An arginine on a strand of the target, an HTH marR-type domain-containing protein, stood out in the binding site: the third and fourth helices of a 91-residue minibinder converged on it. All structures and effects described here were derived from calculations on the interface, and none was measured in the laboratory.

Target sequence: MNSRINTDSLAFLVSDCARLIRTAFERRILVAGLGLTAGEARTLMQVAAINGSRQLDIASRMGLEPMTVSAFLDKLQARGLIERQPDPLDRRAKRIVLSESAEAKLTQIDREVCEVERNATQGFDKDRQTQLHDALCAFRSNLQKAEAPAEVERELRPVD

Starting binder sequence: EHPLLRDLRELAENVGRMSRREIIRAVRRFARKARAHPDMRKLSPEDKRHFARQIRILARLEDKKTIRQNVRMFRVWLRLYFRHHGVDTGD

Predicted starting complex, target first:
């Protein structure tokens, strides 16, 4: 058997699918005429996913440098789609909060995300979609655990 | 309209007429109802942490305009969550 790298291995397939989903999303955002770049749309989705969180939390979730996320947030704020508000749980921090005008924009973006997902899962029944979702969640959890030191993981433990 | 989404919409509409104590009670009642609702069983651990944090923030905010905005945007988050998990939002 040849010792060549298997580009259809699990790790490579996950990377390729992530790239392909990103490309499909970017094309749909461009065509949809929403007045946002794909980066701005992705950032707005992440703000919505953890609305009221700090910029560093958003950057961490996106896997991007804080300055890159800050630039996107500045553009979203200039468009009136987000606000920076004091954090009542930490007086020295600012929270990134969706503006009311963001609701309509997020609905439009969500439609494009759903279309990408529907196309990517064409031919799947419900059981297969659920199995894939659960497997990817476990895969992500295992990767996150391998990256976190025990002491850091203990400090990040959820607060009820 | 899904009952949890309706609850948040009504809270946002009524915030201006409510005392701070009434707002805190409504937020806590919503949290209890949501934790018991079968459509919330699919929350990831990260989503559960986010939910709990937003409830705490809503209970701590004092400015009613800010509270209304945060309740409306929490409703947006919940609607997106429901849509992604195939829950009928009724809107």
């Amino acid at each position: 058997m040849n010792s060549r790298i298997n580009t259809d291995s699990l790790a490579f397939l996950v990377s390729d699918c992530a790239r392909l989903i990103r490309t499909a999303f970017e094309r749909r955002i461009l065509v949809a005429g929403l007045g946002l770049t794909a980066g701005e749309a992705r950032t707005l989705m992440q703000v919505a996913a953890i609305n009221g969180s700090r910029q560093l939390d958003i950057a961490s979730r996106m896997g991007l440098e804080p300055m890159t996320v800050s630039a996107f947030l500045d553009k979203l704020q200039a468009r009136g789609l987000i606000e920076r508000q004091p954090d009542p749980l930490d007086r020295r921090a600012k929270r990134i909060v969706l503006s009311e005008s963001a609701e309509a924009k997020l609905t439009q973006i969500d439609r494009e995300v759903c279309e990408v997902e529907r196309n990517a899962t064409q031919g799947f029944d419900k059981d297969r979609q659920t199995q894939l979702h659960d497997a990817l969640c476990a895969f992500r959890s295992n990767l996150q655990k391998a990256e976190a030191p025990a002491e850091v993981e203990r400090e990040l433990r959820p607060v009820d | 309209e899904h009952p949890l989404l309706r609850d948040l919409r009504e809270l946002a509409e009524n915030v201006g007429r409510m005392s701070r104590r009434e707002i805190i009670r409504a937020v806590r009642r919503f949290a209890r109802k949501a934790r018991a609702h079968p459509d919330m069983r699919k929350l990831s651990p990260e989503d559960k942490r986010h939910f709990a944090r937003q409830i705490r923030i809503l209970a701590r905010l004092e400015d009613k305009k800010t509270i209304r905005q945060n309740v409306r945007m929490f409703r947006v988050w919940l609607r997106l969550y429901f849509r992604h998990h195939g829950v009928d939002t009724g809107d």

Each candidate was made from, and compared with, the best design up to that point, called the template. All substitutions were in the binder.

## Candidate 1

In p.Glu46Asp/p.Gln54His, the replaced glutamate had formed a salt bridge with target Arg61, and the glutamine a hydrogen bond to the backbone of target Asn51. Predicted affinity fell. The complex could not be modelled reliably, so the cause remained open.

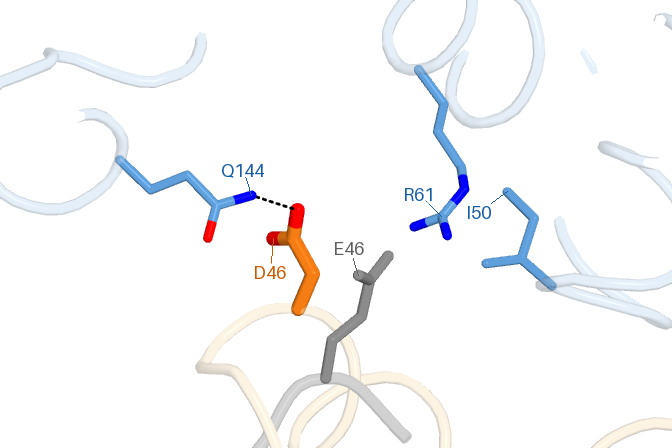
Substitution p.Glu46Asp, with the old side chain in gray, the new one in orange and target Ile50, Arg61 and Gln144 in blue. Throughout, dashed lines are the polar contacts of just the one model drawn; some don't hold up in repeat predictions, and the text doesn't count them.

## Candidate 2

The pair p.Arg53Asn/p.Gln54Arg changed the same glutamine along with binder Arg53, which had bonded to the backbone of target Gly52 and paired with target Asp87. Predicted binding was much weaker, and no dependable placement emerged. Losing the salt bridge while moving a positive charge to another spot near the strand arginine, target Arg95, may have been responsible.

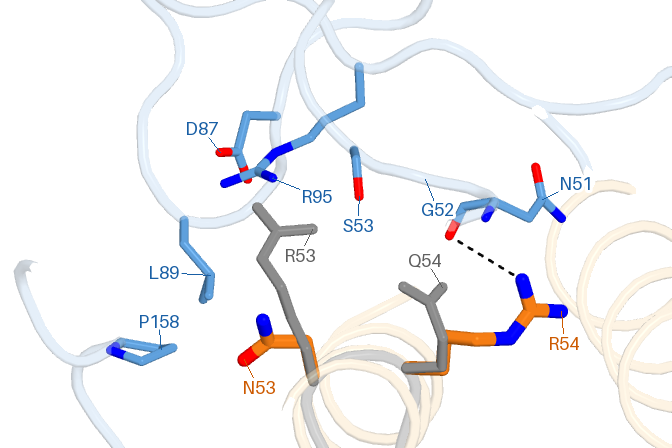
Substitutions p.Arg53Asn/p.Gln54Arg with target Asn51, Gly52, Asp87 and Arg95.

## Candidate 3

Substitution p.Pro3Glu replaced a first-helix proline that had no lasting contact with the target. Predicted affinity was essentially unchanged, and the starting design remained the template. The glutamate also stayed clear of the target, which probably explained the indifference, although some contacts shifted elsewhere.

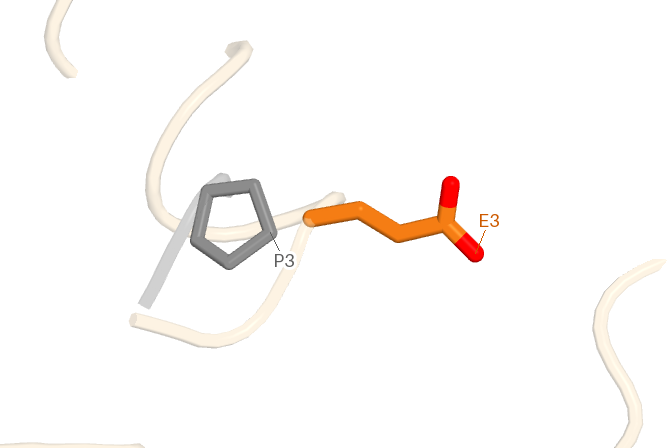
Substitution p.Pro3Glu, with no target residue near enough to draw.

## Candidate 4

Before p.His50Phe/p.Asn70Gln/p.Met73Phe, the histidine had rested against target Ile50 and Asn51, the asparagine had hydrogen-bonded to target Gln85 and Arg95, and the methionine had covered target Leu98 and Ser99. Computed binding went down. Each replacement was larger, making crowding plausible, but the model was too uncertain to show it.

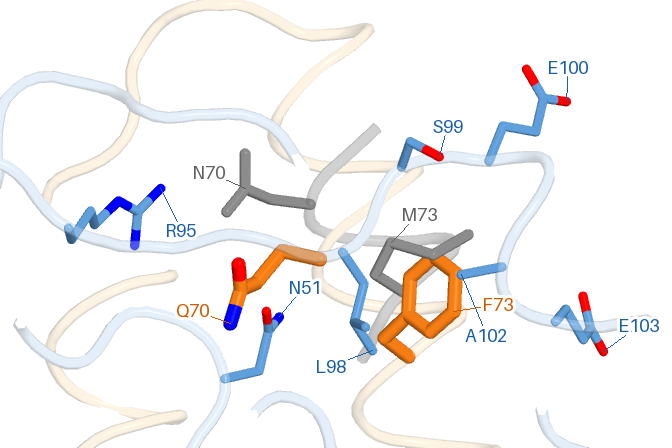
Substitutions p.Asn70Gln/p.Met73Phe with target Arg95, Leu98, Ser99 and Glu100.

## Candidate 5

The combination p.Lys42Tyr/p.Glu46Ala exchanged a loop lysine with no regular target partner and the glutamate that paired with target Arg61. Predicted affinity rose, and this candidate became the template. Neither new residue engaged the target persistently, so direct contacts did not explain the gain. Nearby, binder His50 acquired a hydrogen bond to the backbone of target Asn51, while binder Gln54 switched from that backbone to target Arg95, suggesting that the third helix had settled differently.

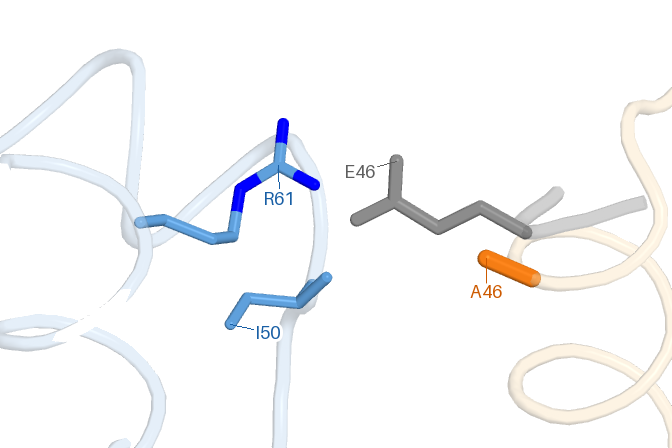
Substitution p.Glu46Ala with target Ile50 and Arg61.

## Candidate 6

In p.Lys48Leu/p.Gln54Glu/p.Asn70Asp, the lysine had lacked a stable contact, whereas the glutamine and asparagine had each hydrogen-bonded to target Arg95. Predicted affinity decreased sharply, and the binder could not be placed with confidence. Acids might seem natural partners for an arginine, but carboxylates cannot donate hydrogen bonds as amides do and are costlier to remove from water, which may have outweighed the attraction.

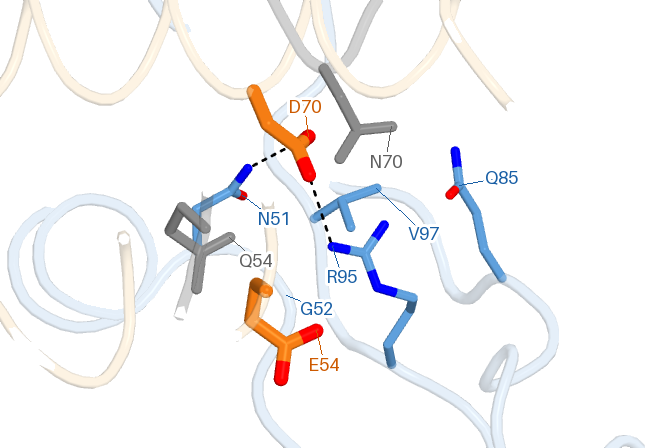
Substitutions p.Gln54Glu/p.Asn70Asp with target Asn51, Gly52, Gln85 and Arg95.

## Candidate 7

The single substitution p.Thr66Gln altered a fourth-helix residue that had only grazed target Gln85. Predicted binding was weaker. The glutamine found no lasting partner, and hydrogen bonds disappeared between binder Gln54 and target Arg95 and between binder Asn70 and target Gln85. The longer side chain probably disturbed this neighbouring polar network.

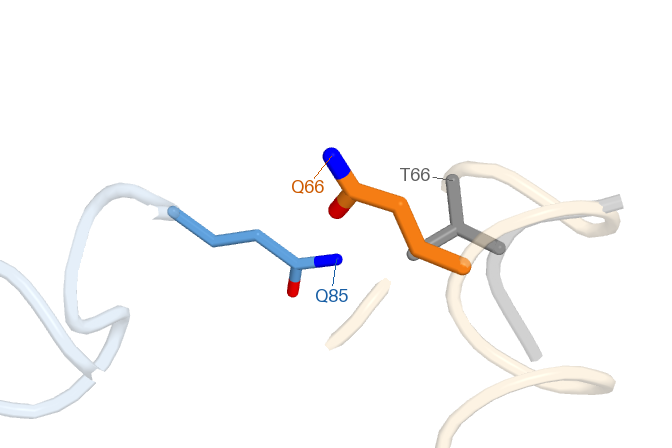
Substitution p.Thr66Gln beside target Gln85.

## Candidate 8

With p.Arg56Leu/p.Arg83Met, hydrophobic residues replaced an arginine lying against target Leu89 and another brushing target Asp110. Computed binding went down. The leucine scarcely reached target Leu89, and the methionine remained marginal at target Asp110. Shorter reach, or less positive charge near acidic target residues, could have accounted for the decline.

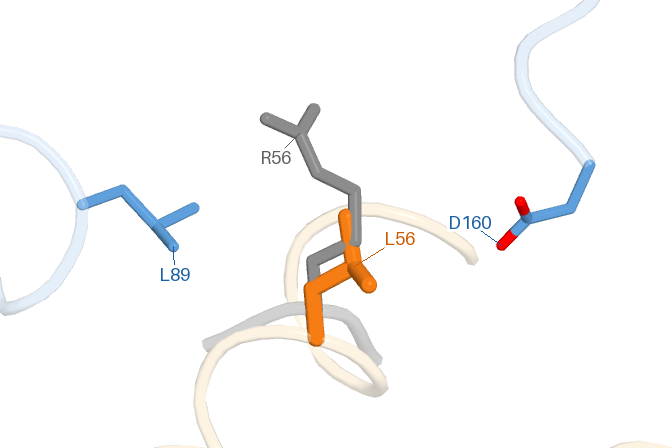
Substitution p.Arg56Leu with target Leu89 and Asp160.

## Candidate 9

The set p.Met73Arg/p.Arg75Pro/p.Leu80Val lay within the fourth helix. The methionine had contacted target Leu98, Ser99 and Glu100, the arginine had no consistent partner, and the leucine had leaned on target Asp110. Predicted affinity increased greatly, and all three substitutions entered the template.

Binder Arg73 covered the same residues as the methionine, perhaps benefiting from the negative charge of target Glu100. Binder Pro75 made no sustained contact, and the valine only skimmed target Ala48. Further away, binder Tyr42 now met target His133 and Asp134, and binder Asp47 paired with target Arg61. Proline tends to bend helices and might have adjusted the fit, but its contribution was not isolated.

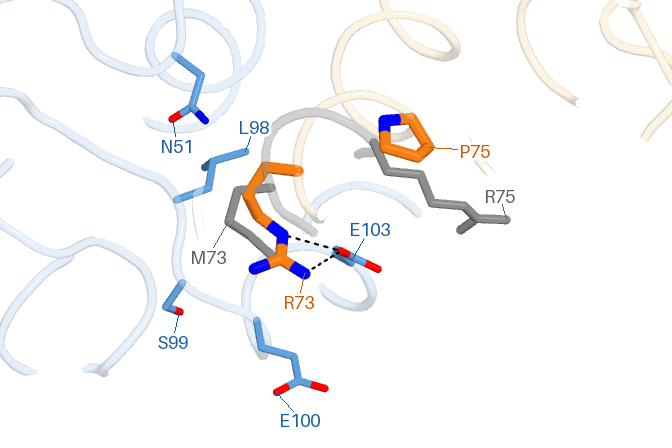
Substitutions p.Met73Arg/p.Arg75Pro with target Leu98, Ser99, Glu100 and Glu103.

## Candidate 10

In p.Leu43Ile/p.His50Phe/p.Asn70Gln, the loop leucine had made no regular target contact. The histidine had bonded to the backbone of target Ile50 and Asn51, and the asparagine to target Gln85 and Arg95. Predicted affinity fell steeply. No trustworthy arrangement was obtained, though phenylalanine's inability to form the histidine's hydrogen bonds may have contributed.

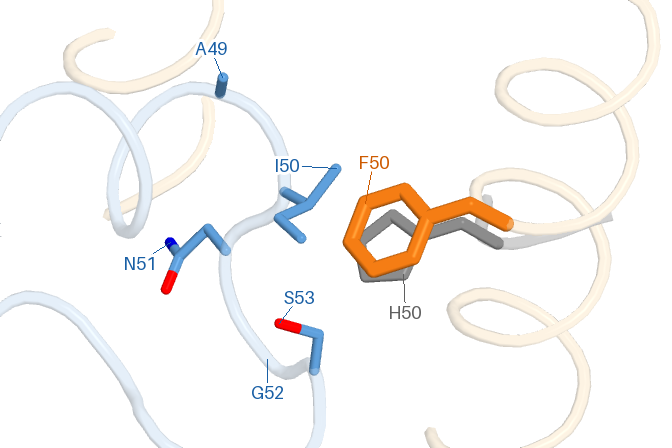
Substitution p.His50Phe with target residues Ala49 to Ser53.

## Candidate 11

The residues replaced in p.Arg49Asn/p.Gln54Lys/p.Arg73Phe had touched, respectively, target Leu156, target Gly52 and Arg95, and target Leu98 to Glu100. Predicted binding was far weaker. The phenylalanine preserved the packing and extended it to target Glu103, but the asparagine lost contact and the lysine merely brushed target Asn51. Repulsion between that lysine and target Arg95 was one likely factor.

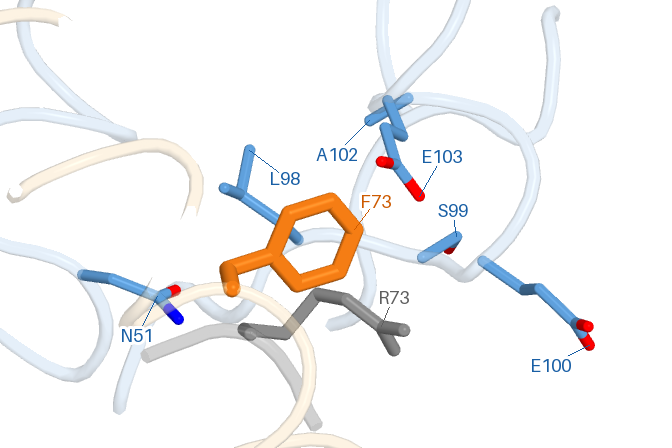
Substitution p.Arg73Phe with target Leu98, Ser99, Glu100 and Glu103.

## Candidate 12

The pair p.Asn70Gln/p.Trp77Tyr changed the asparagine bridging target Gln85 and Arg95 and a tryptophan that sat against target Ala49, bonding to its backbone. Predicted affinity decreased. The glutamine held only target Gln85, while the tyrosine turned to target Asn51 and Leu98. These new contacts apparently did not make up for those allowed by the shorter amide and the indole ring.

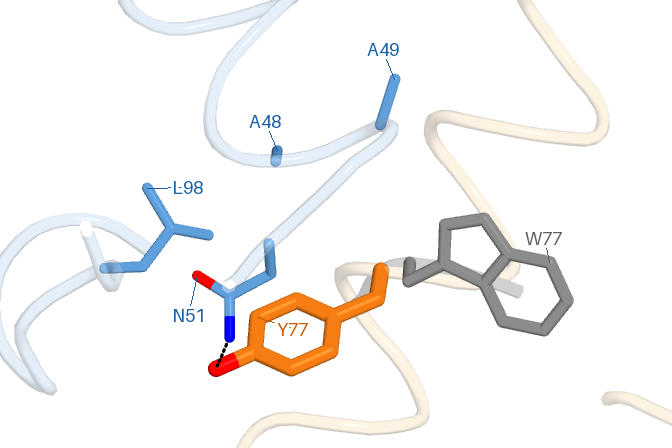
Substitution p.Trp77Tyr with target Ala48, Ala49, Asn51 and Leu98.

## Candidate 13

In p.Pro45Arg/p.His85Arg, the proline had been without a steady partner, and the histidine had packed and hydrogen-bonded with target His133. Computed binding went down markedly. Binder Arg45 gained a salt bridge with target Glu153, but binder Arg85, though bonded to target His133 through its backbone, came close to target Arg61. That repulsion, and the lost bond from binder Tyr42 to target Asp134, may have dominated.

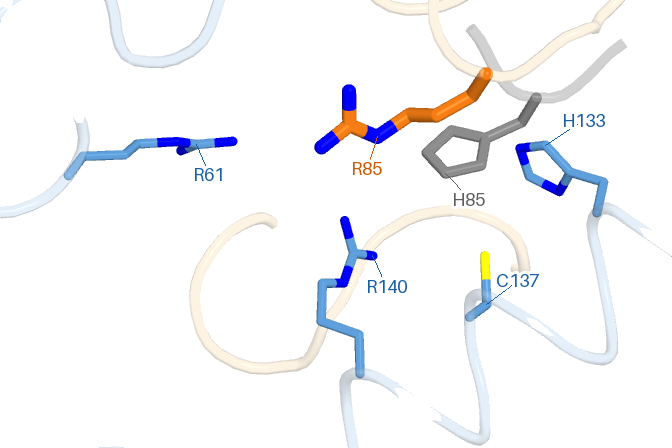
Substitution p.His85Arg with target Arg61, His133, Cys137 and Arg140.

## Candidate 14

Substitution p.Val80Leu returned the starting residue to a position where valine had hardly reached target Ala48. Predicted binding was stronger, and the leucine was carried into the template. It again lay against target Asp110, which gained a hydrogen bond from binder His84 while losing packing from binder Arg83. The extra reach probably filled the space better, implying that candidate 9 had advanced despite its valine.

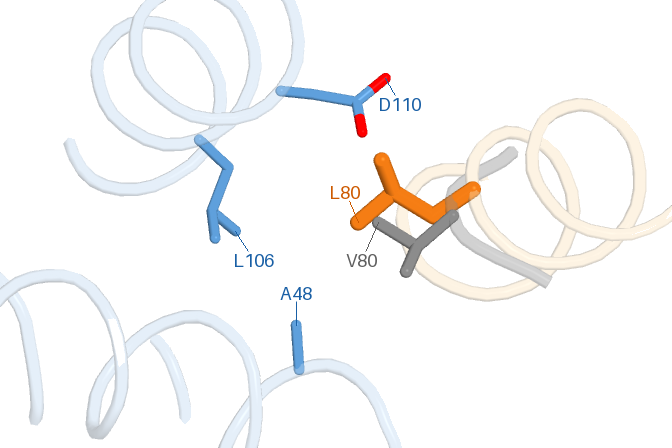
Substitution p.Val80Leu with target Ala48, Leu106 and Asp110.

## Candidate 15

Before p.Gln54Glu/p.Ile55Leu, the glutamine had bonded to target Arg95 and the backbone of target Gly52, while the isoleucine had no persistent contact. Predicted affinity fell. The leucine likewise stayed unengaged, and the glutamate formed a salt bridge with target Arg95 but let go of target Gly52. An amide able to serve both partners seemed preferable, although an effect of the leucine could not be excluded.

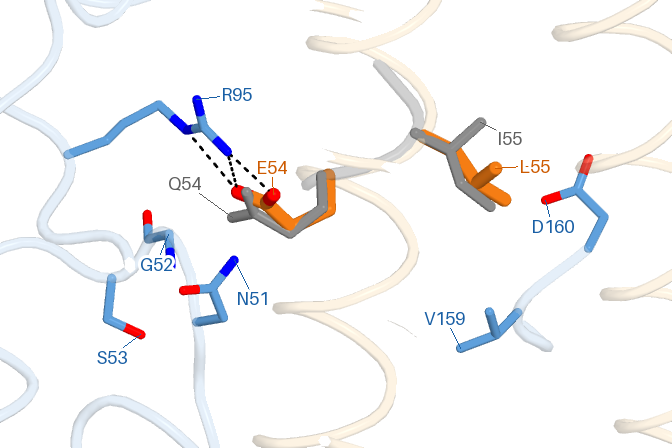
Substitutions p.Gln54Glu/p.Ile55Leu with target Asn51, Gly52, Ser53 and Arg95.

## Candidate 16

The combination p.Arg79Ile/p.Leu80Lys exchanged an arginine paired with target Glu103 and the leucine against target Asp110. A large decrease in predicted affinity followed. The isoleucine found no partner, and the lysine took over the salt bridge instead of packing. Binder Gln69 also lost its bonds to target Glu83 and Gln85, suggesting a disturbance along the fourth helix.

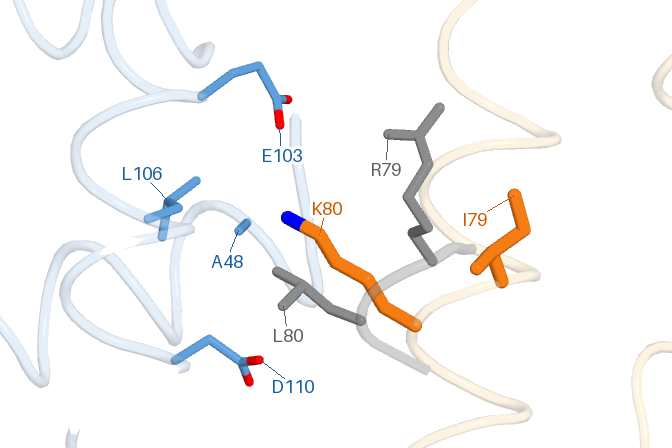
Substitutions p.Arg79Ile/p.Leu80Lys with target Ala48, Glu103, Leu106 and Asp110.

## Candidate 17

In p.Arg53Asp/p.Asn70Ser, the arginine had paired with target Asp87 and lain on target Leu89, despite the nearby charge of target Arg54. The asparagine had linked target Gln85 and Arg95. Computed binding went down substantially. Neither new residue held a contact, and binder Gln54 lost target Arg95. Both were probably too short, and target Asp87 may also have repelled the aspartate.

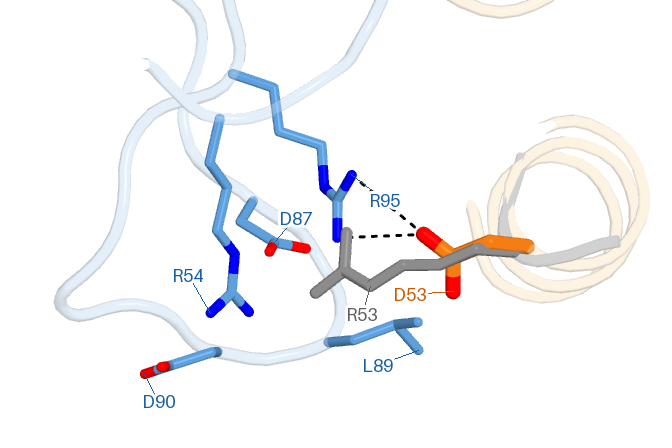
Substitution p.Arg53Asp with target Arg54, Asp87, Leu89, Asp90 and Arg95.

## The resulting design

Candidate 14 was the best design overall. It differed from the start by p.Lys42Tyr/p.Glu46Ala/p.Met73Arg/p.Arg75Pro, its predicted binding was much stronger, and its interface was modelled with confidence.

Final binder sequence: EHPLLRDLRELAENVGRMSRREIIRAVRRFARKARAHPDMRYLSPADKRHFARQIRILARLEDKKTIRQNVRRFPVWLRLYFRHHGVDTGD

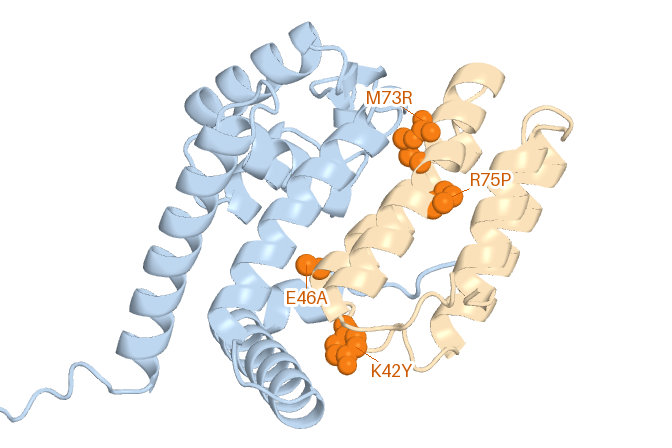
The final complex, with the target in pale blue, the binder in pale orange and side chains that differ from the start as orange spheres.

The predictions favored a binder that met target Arg95 with neutral amides of particular lengths: glutamine at position 54 and asparagine at 70, with threonine rather than glutamine nearby at 66. Around them, binder His50 and Trp77 offered rings that could both pack and hydrogen-bond to the target backbone. Binder Ile57, Arg60 and Leu61 covered the target loop around Pro88, and binder Gln69 bonded to target Glu83 and Gln85, but these were never varied.

The favored design also placed arginines at binder positions 53, 73, 79 and 83 beside acidic target residues, leucine at 80 against target Asp110, and tyrosine at 42 and histidine at 85 against target His133. The calculations argued against charging or resizing the central amides, shortening or charging binder Leu80, using phenylalanine at binder position 50, and bringing a positive charge near target Arg61. Among these interface positions, only 66 and 80 were tested alone, so the other preferences remained inferences from combined substitutions and modelled contacts.